Target, an archaeal Phage-Barnase-EndoU-ColicinE5/D-RelE like nuclease 2 domain-containing protein: MTYIFEITDKNKKKIHLTTERLKHIQRHPRMHDPIENIKDALKNPLTIRIEDDESVLYFYKEFKQMPQSERYLLVSVKYLKEEGFVVTSFFTNRITGETWKTK

Starting nanobody: QVQLQESGGGVVGPGGSLRLACAFSGRDIRDFEMAWFRQTPGEERDFVAAIIGSDSTTSYGDFVEGRFTITRDNAKNTVNLQMNFLKPEDTADYYCAAYDLDVLSEPYEYWGQGTQVTVSS

Co-folded model of the target and the binder:
Amino acid sequence: MTYIFEITDKNKKKIHLTTERLKHIQRHPRMHDPIENIKDALKNPLTIRIEDDESVLYFYKEFKQMPQSERYLLVSVKYLKEEGFVVTSFFTNRITGETWKTK
Amino acid sequence: QVQLQESGGGVVGPGGSLRLACAFSGRDIRDFEMAWFRQTPGEERDFVAAIIGSDSTTSYGDFVEGRFTITRDNAKNTVNLQMNFLKPEDTADYYCAAYDLDVLSEPYEYWGQGTQVTVSS
Repeated sequence: MTYIFEITDKNKKKIHLTTERLKHIQRHPRMHDPIENIKDALKNPLTIRIEDDESVLYFYKEFKQMPQSERYLLVSVKYLKEEGFVVTSFFTNRITGETWKTK
Repeated sequence: QVQLQESGGGVVGPGGSLRLACAFSGRDIRDFEMAWFRQTPGEERDFVAAIIGSDSTTSYGDFVEGRFTITRDNAKNTVNLQMNFLKPEDTADYYCAAYDLDVLSEPYEYWGQGTQVTVSS
């Protein structure tokens, strides 16, 4: 497992992006060079959302220069104990899930 | 043991509609990012659409232009692509793909065999 980066998220947890996950992410539109946008979303999200899997958080960042159909960058992070891994990321037109709150 | 099986391809005239389906088996579809790609001979696969999460967060390729809708049925373990207003340039083999969200999984991705969509002018 080769890390592209390790960064501390808004919640003081280490988050990793691997080479394999980056290759997957790059298959999405406008995700050819996504690393700085992903880091920005992890550090300065508009909102963090959660759904039924409590080990996964969805970080959303608004990019107002993008078309409405792609206004938000989603970064999905799976947490294992005190560290997380970016599992996918792409631009989307809406924010889903419930607002996640630190306990 | 993960398997993907596409269906619903066929021949239609310009402006027509098709609904593609992908049957996913072996694992729970909720653990995957599900996607559609398309390919013409001699070219790389083009991203069509992806879907993740229980509330269905989606992404679409530029050429879709609001004409296609990806949906997922977690109870049936299926993903669908509704394609409307089809154009001759939409002619391609359409592939269902599943990308495993488990950070420790190998392999990370699975592909179906494809289903042909032909839009004749």

The site has a helical side, with target Arg21, His24 and Arg27 leading into His28, and a sheet carrying target Leu74, Val87, Thr88, Phe90 and Thr92. The nanobody's CDR2 lies against the sheet and nearby loops, CDR1 reaches the histidines, and CDR3 spans helix and sheet. Both chains are numbered sequentially, without an antibody numbering scheme.

Nothing here has been measured: all structures and effects on binding are computed. Each mutant is compared with the parent sequence, meaning the best design so far.

## Mutant 1

Q: What does V103D+E109K do in CDR3?

A: It brings a large predicted loss, with no reliable pose. In the parent sequence, Val103 rests against target Lys78, Leu80 and Phe85, and Glu109 forms a salt bridge with target Arg27. Charging a partly greasy contact and facing arginine with lysine could each be costly.

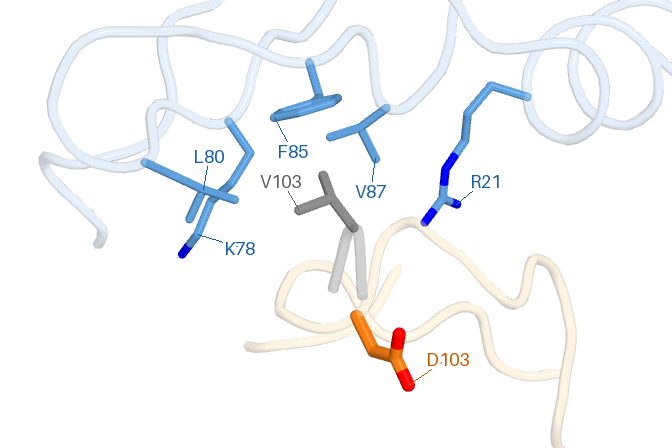
V103D near target Lys78, Leu80 and Phe85, with the old side chain gray, the new one orange and target residues blue. The close-ups each come from a single predicted structure, whose polar contacts are dashed; the text goes by what most predictions agree on, which may be fewer bonds.

## Mutant 2

Q: How does Y99E+V103L, also in CDR3, fare?

A: The calculation strongly disfavors it and cannot place it confidently. Tyr99 lies against target Arg21 and His24, hydrogen bonding to the arginine. Glutamate lacks that broad ring, while leucine at 103 may fit differently beside target Leu80 and Phe85.

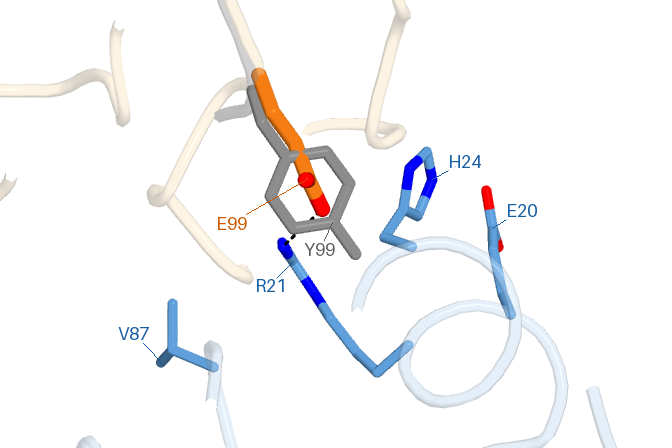
Y99E with target Arg21 and His24.

## Mutant 3

Q: What follows from shortening CDR1 and CDR3 side chains with E33D+L101V?

A: The mutant scores far below the parent sequence and has no trustworthy pose. Glu33 hydrogen bonds to target His24, His28 and Thr88, and Leu101 touches target Val87. The replacements keep the chemistry but may lack the reach.

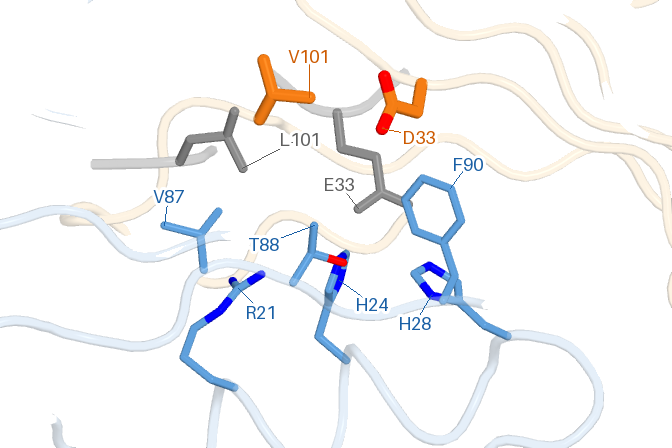
E33D+L101V with target His24, His28, Val87 and Thr88.

## Mutant 4

Q: How does S54L+T57V+S105A, spanning CDR2 and CDR3, compare?

A: It is favored by the calculation and becomes the parent sequence. Leu54 keeps the backbone hydrogen bond to target Glu51 and adds packing against Glu51 and Asp52. Val57 gives up threonine's hydrogen bonds to target Tyr60 and Thr96, but now meets Leu74 and Thr96 as well as Phe90 and Thr92. Position 105 makes no lasting contact either way. Extra CDR2 packing may explain the gain, though no single mutation can be credited.

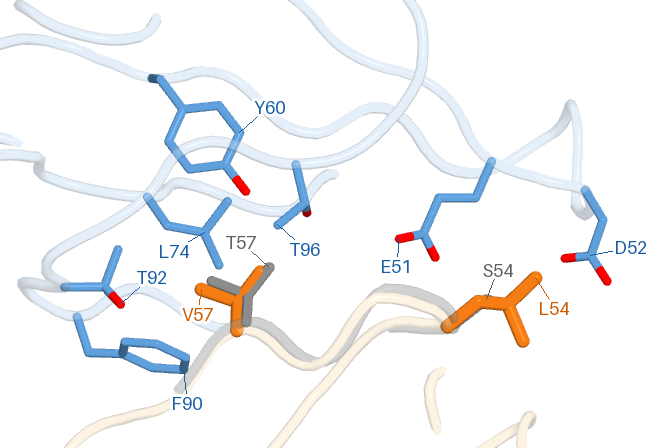
S54L and T57V with target Glu51, Asp52, Leu74 and Phe90.

## Mutant 5

Q: What happens with E33L+L104E, in CDR1 and CDR3?

A: This is a predicted loss. Leu33 touches target Thr88 and Phe90 but cannot make glutamate's three hydrogen bonds. Position 104 moves from target Leu80 to Met1, Phe85 and His16, hydrogen bonding to the histidine. These new contacts, and a salt bridge from binder Asp102 to target Lys78, apparently fail to compensate.

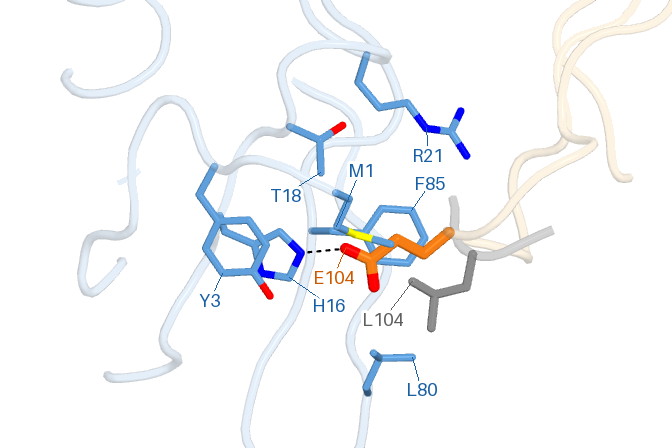
L104E with target Met1, His16, Leu80 and Phe85.

## Mutant 6

Q: What is the effect of D55G+P107L, in CDR2 and CDR3?

A: The pair is predicted to be advantageous and is carried forward. Gly55 keeps backbone hydrogen bonds to target Glu51 and Arg94, while shedding a contact with Thr96 and a negative charge near Glu51. Neither proline nor leucine at 107 engages the target steadily. Charge relief or a freer backbone might help, but the contacts do not settle it.

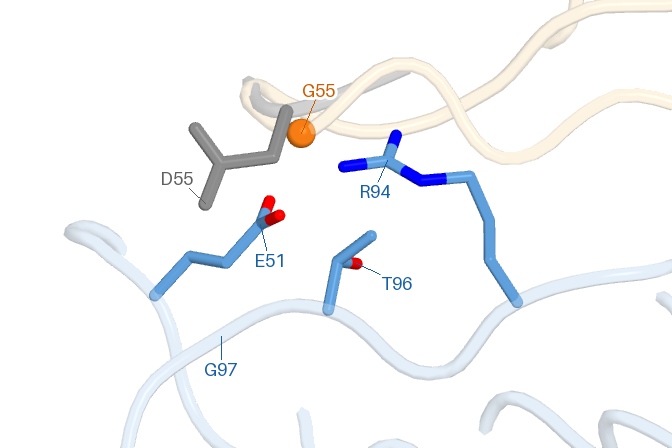
D55G with target Glu51, Arg94 and Thr96.

## Mutant 7

Q: How does T58R+S59R+L101V, in CDR2 and CDR3, turn out?

A: It is predicted to be very damaging. Arg58 loses threonine's backbone hydrogen bond to target Thr92. Arg59 keeps the contact with target Phe90 and gains a salt bridge to Glu70, but sits near the like charge of target Arg30. Val101 still reaches target Val87. Binder Gly55 and Val57 also lose contacts, suggesting that CDR2 is unseated.

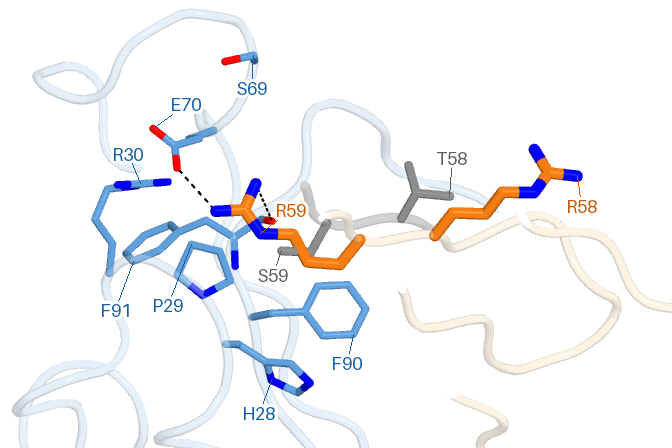
T58R and S59R with target Arg30, Glu70 and Phe90.

## Mutant 8

Q: Where does the CDR3 pair L101Y+V103D land?

A: It scores below the parent sequence. Tyr101 meets target Val87 just as leucine does. Asp103 makes a backbone hydrogen bond to target Arg21 but abandons valine's packing on Lys78, Leu80 and Phe85, a plausible cost.

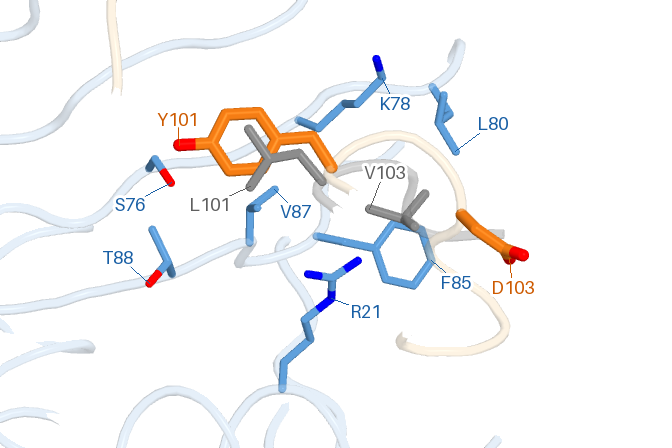
L101Y+V103D with target Arg21, Lys78, Leu80, Phe85 and Val87.

## Mutant 9

Q: What does G55E+V57T do in CDR2?

A: It is predicted to be tolerated, scoring about level, and the parent sequence stays. Glu55 keeps both backbone bonds and adds contacts with target Thr96 and Gly97, despite lying near acidic Glu51. Thr57 retains packing on target Leu74, Phe90 and Thr92 and hydrogen bonds to Thr96. Neither an uncharged 55 nor a wholly nonpolar 57 seems essential.

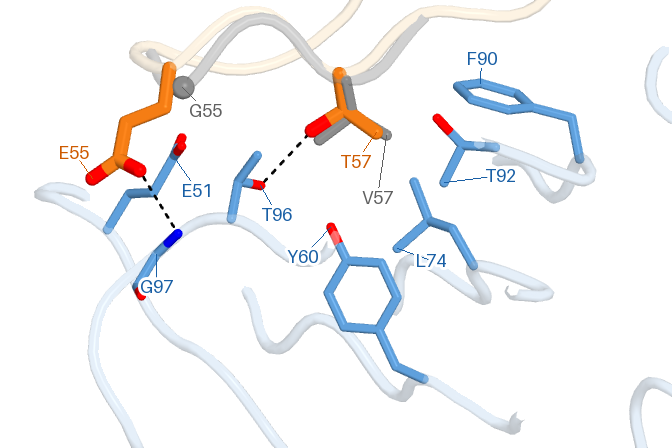
G55E+V57T with target Glu51, Leu74, Phe90 and Thr96.

## Mutant 10

Q: What about A50P+G55D+Y99E, across CDR2 and CDR3?

A: A large loss is predicted, and the pose shifts. Pro50 presses on target His28 and Phe90, where alanine only grazes the histidine. Asp55 loses the backbone bond to target Arg94 and lies near acidic Glu51 and Asp52. Glu99 swaps ring packing on target His24 for a salt bridge with Arg21. Binder Glu33 also loses its bond to target His28, so the disturbance is widespread.

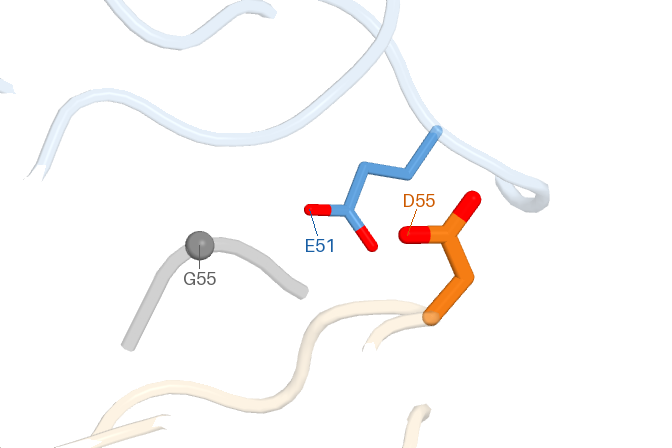
G55D near target Glu51, with the old binder laid onto the new pose.

## Mutant 11

Q: How is I52V+D100V+Y108F, in CDR2 and CDR3, judged?

A: It is heavily disfavored by the calculation. Val52 still touches target Phe90, Val100 keeps its backbone bond to target Arg21, and the ring at 108 moves from target Glu20 to Arg21. Binder Asp102 loses its backbone bond to that arginine. Such modest changes do not explain so large a drop.

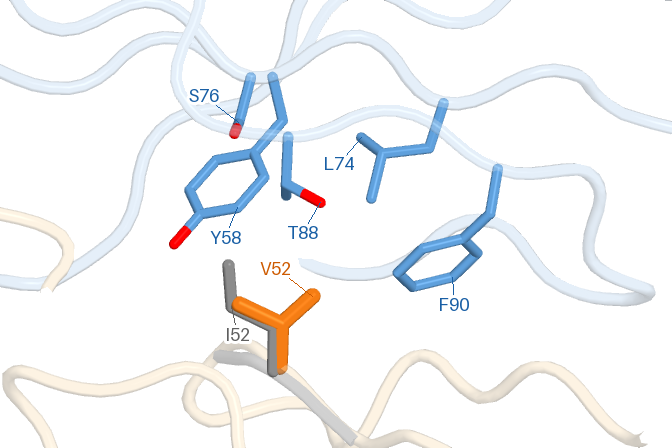
I52V with target Leu74, Thr88 and Phe90.

## Mutant 12

Q: What comes of the CDR2 triple G55Y+S56R+V57A?

A: The calculation is essentially indifferent, and the parent sequence is kept. Tyr55 trades backbone bonds to target Glu51 and Arg94 for packing on Thr96 and Gly97. Arg56, like serine, only brushes target Arg94. Ala57 retains just target Phe90 among valine's partners. The new ring may offset the lost contacts, or this stretch may simply be permissive.

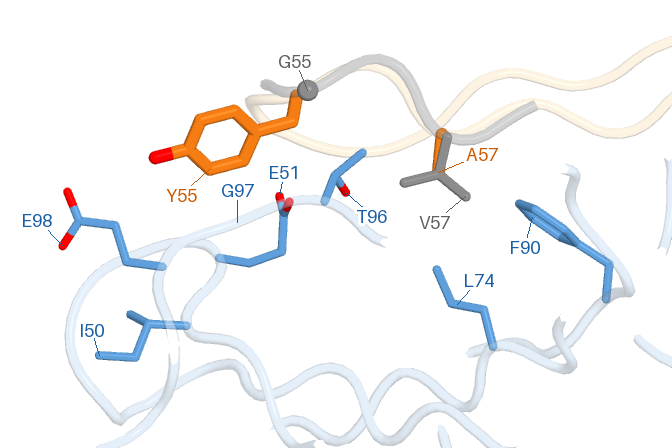
G55Y and V57A with target Glu51, Phe90, Thr96 and Gly97.

## Mutant 13

Q: How does Y99F+L104G perform in CDR3?

A: It gives a predicted gain and becomes the parent sequence. Phe99 keeps tyrosine's contact with target His24 and adds Arg27. Leu104 hardly touches target Leu80, whereas Gly104 makes a backbone hydrogen bond to target Arg21. Binder Val103 leaves target Lys78 and Leu80, and binder Ile52 gains target Leu74 and Thr88. Glycine's flexibility may let CDR3 resettle, though either mutation could be responsible.

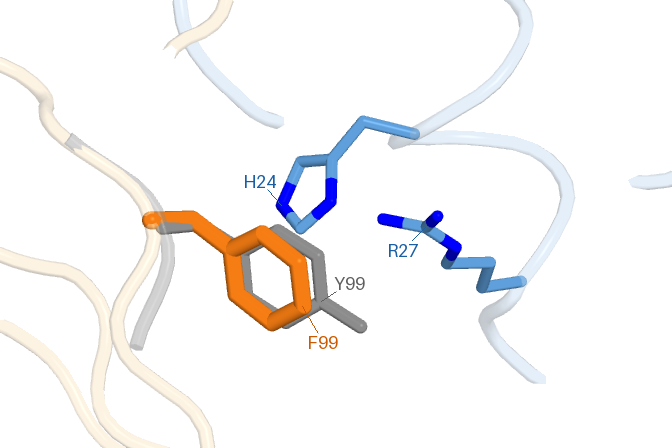
Y99F with target His24 and Arg27.

## Mutant 14

Q: What do the prolines of G53P+E106P do in CDR2 and CDR3?

A: They score far below the parent sequence. Pro53 loses glycine's faint contacts with target Glu51 and Tyr58, and neighboring Leu54 loses its backbone bond to Glu51. Pro106 gives up glutamate's packing on target Met1 and its backbone bond to Arg21. Proline's rigid ring may distort either loop.

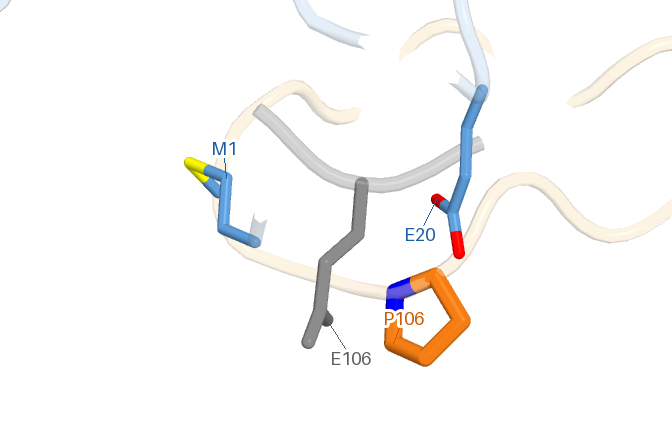
E106P with target Met1 and Glu20.

## Mutant 15

Q: How does G104L+E106D, in CDR3, compare?

A: The calculation disfavors it. Leu104 touches target Leu80 but forfeits glycine's backbone bond to Arg21. Asp106 loses hold of both target Met1 and Arg21, and binder Ala105 also leaves Met1. The loop appears to slip from the arrangement that presents its backbone to the arginine.

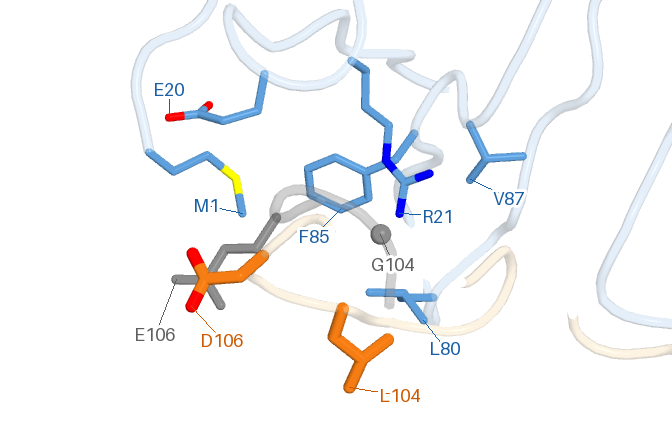
G104L+E106D with target Met1, Arg21 and Leu80.

## Mutant 16

Q: What is the outcome of T58D+L107F, in CDR2 and CDR3?

A: The pair is predicted to be severely damaging, with a shifted pose. Asp58 loses the backbone bond to target Thr92. In the current parent sequence, Leu107 lies against target Glu20 and His24 and bonds to Glu20 through its backbone; Phe107 holds neither. Binder Glu33 also leaves both target histidines for Arg21, suggesting that the interface has slid out of register.

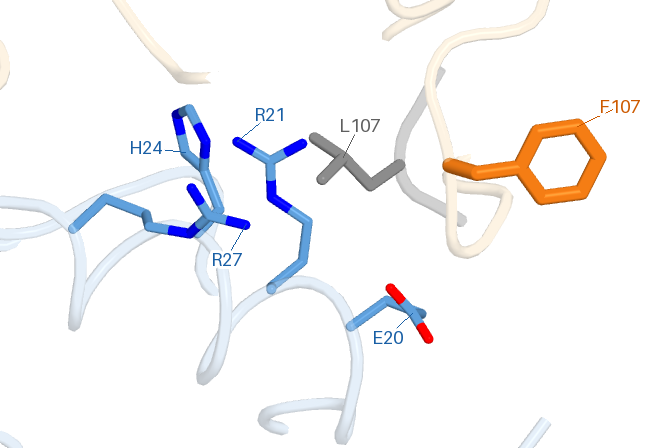
L107F with target Glu20, Arg21 and His24.

## Mutant 17

Q: What happens when E33Y+S59T+V103G alters all three CDRs?

A: The result is a large predicted loss. Tyr33 still hydrogen bonds to target His28 but only packs against His24 and Thr88. Thr59 keeps target Phe90 and adds a bond to the Phe91 backbone. Position 103 barely reaches target Arg21 before or after. Binder Ile52 loses target Leu74 and Thr88. The thinner hydrogen bonding at 33 is a plausible contributor.

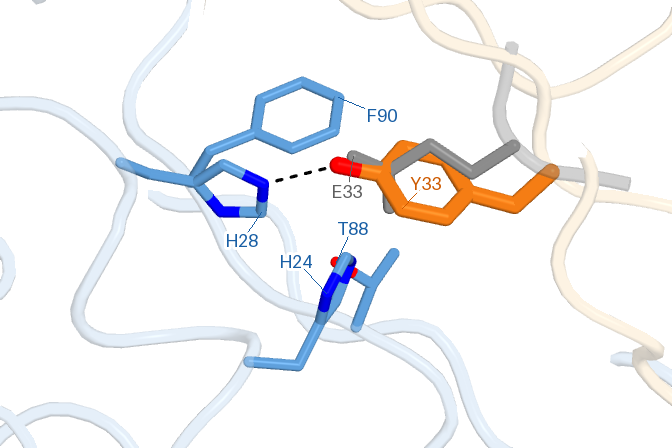
E33Y with target His24, His28 and Thr88.

## Mutant 18

Q: How does S59F+F99L, in CDR2 and CDR3, fare?

A: It is strongly disfavored by the calculation, and no dependable pose emerges. Ser59 sits against target Phe90, where a ring may be too bulky. Leucine at 99 removes the flat aromatic face that meets target His24 and Arg27. Either change could be responsible.

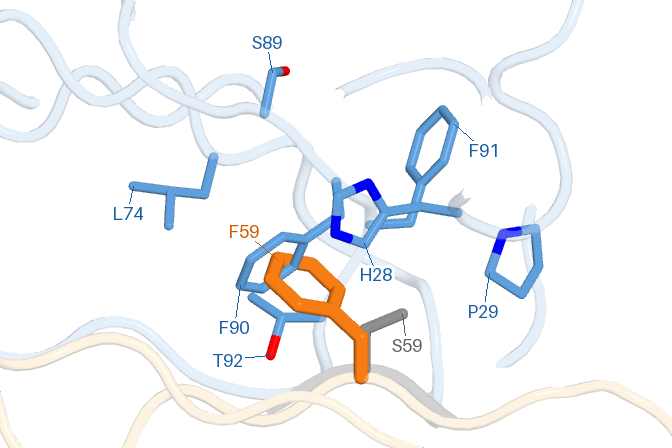
S59F near target Pro29 and Phe90, with the mutant laid onto the earlier design's pose.

## The final design and its target

The best design is mutant 13, which carries S54L+D55G+T57V+Y99F+L104G+S105A+P107L. It scores far above the starting nanobody and has a confidently predicted interface.

Final sequence: QVQLQESGGGVVGPGGSLRLACAFSGRDIRDFEMAWFRQTPGEERDFVAAIIGLGSVTSYGDFVEGRFTITRDNAKNTVNLQMNFLKPEDTADYYCAAFDLDVGAELYEYWGQGTQVTVSS

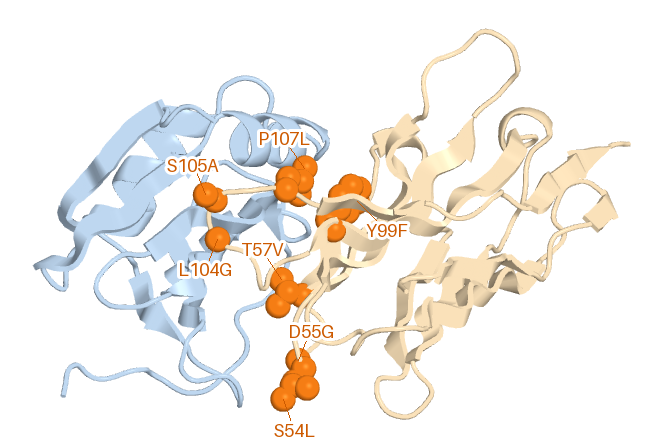
The whole final complex, with the target pale blue, the binder pale orange and side chains that differ from the start as orange spheres.

Because every mutant combines mutations, the preferences at single positions are inferences. On the helical side, the predictions favor glutamate at binder 33, bonded to target His24, His28 and Thr88, and an aromatic ring at 99 against His24 and Arg27. Binder Glu109 and Phe37 also meet target Arg27, and binder Phe47 covers target His28 and Pro29. Target Arg21 is held by the CDR3 backbone at 100, 104 and 106, an arrangement seen with Gly104 and Glu106, while binder Leu107 rests on target Glu20 and His24.

On the sheet, the predictions favor aliphatic side chains: binder Ile52 and Val57 over target Leu74 and Phe90, and binder Leu101 on target Val87 and Thr88. Beside them, binder Thr58 keeps a backbone bond to target Thr92, and a small Ser59 sits against target Phe90. Binder Leu54 lies on target Glu51 and Asp52, and positions 55 to 57 accept considerable variety.

The calculation argues against replacing Glu33, removing the ring at 99, placing a charge at 58, enlarging Ser59, or putting proline at 50, 53 or 106. A new salt bridge does not rescue the predicted binding of mutants that give up established packing and hydrogen bonds.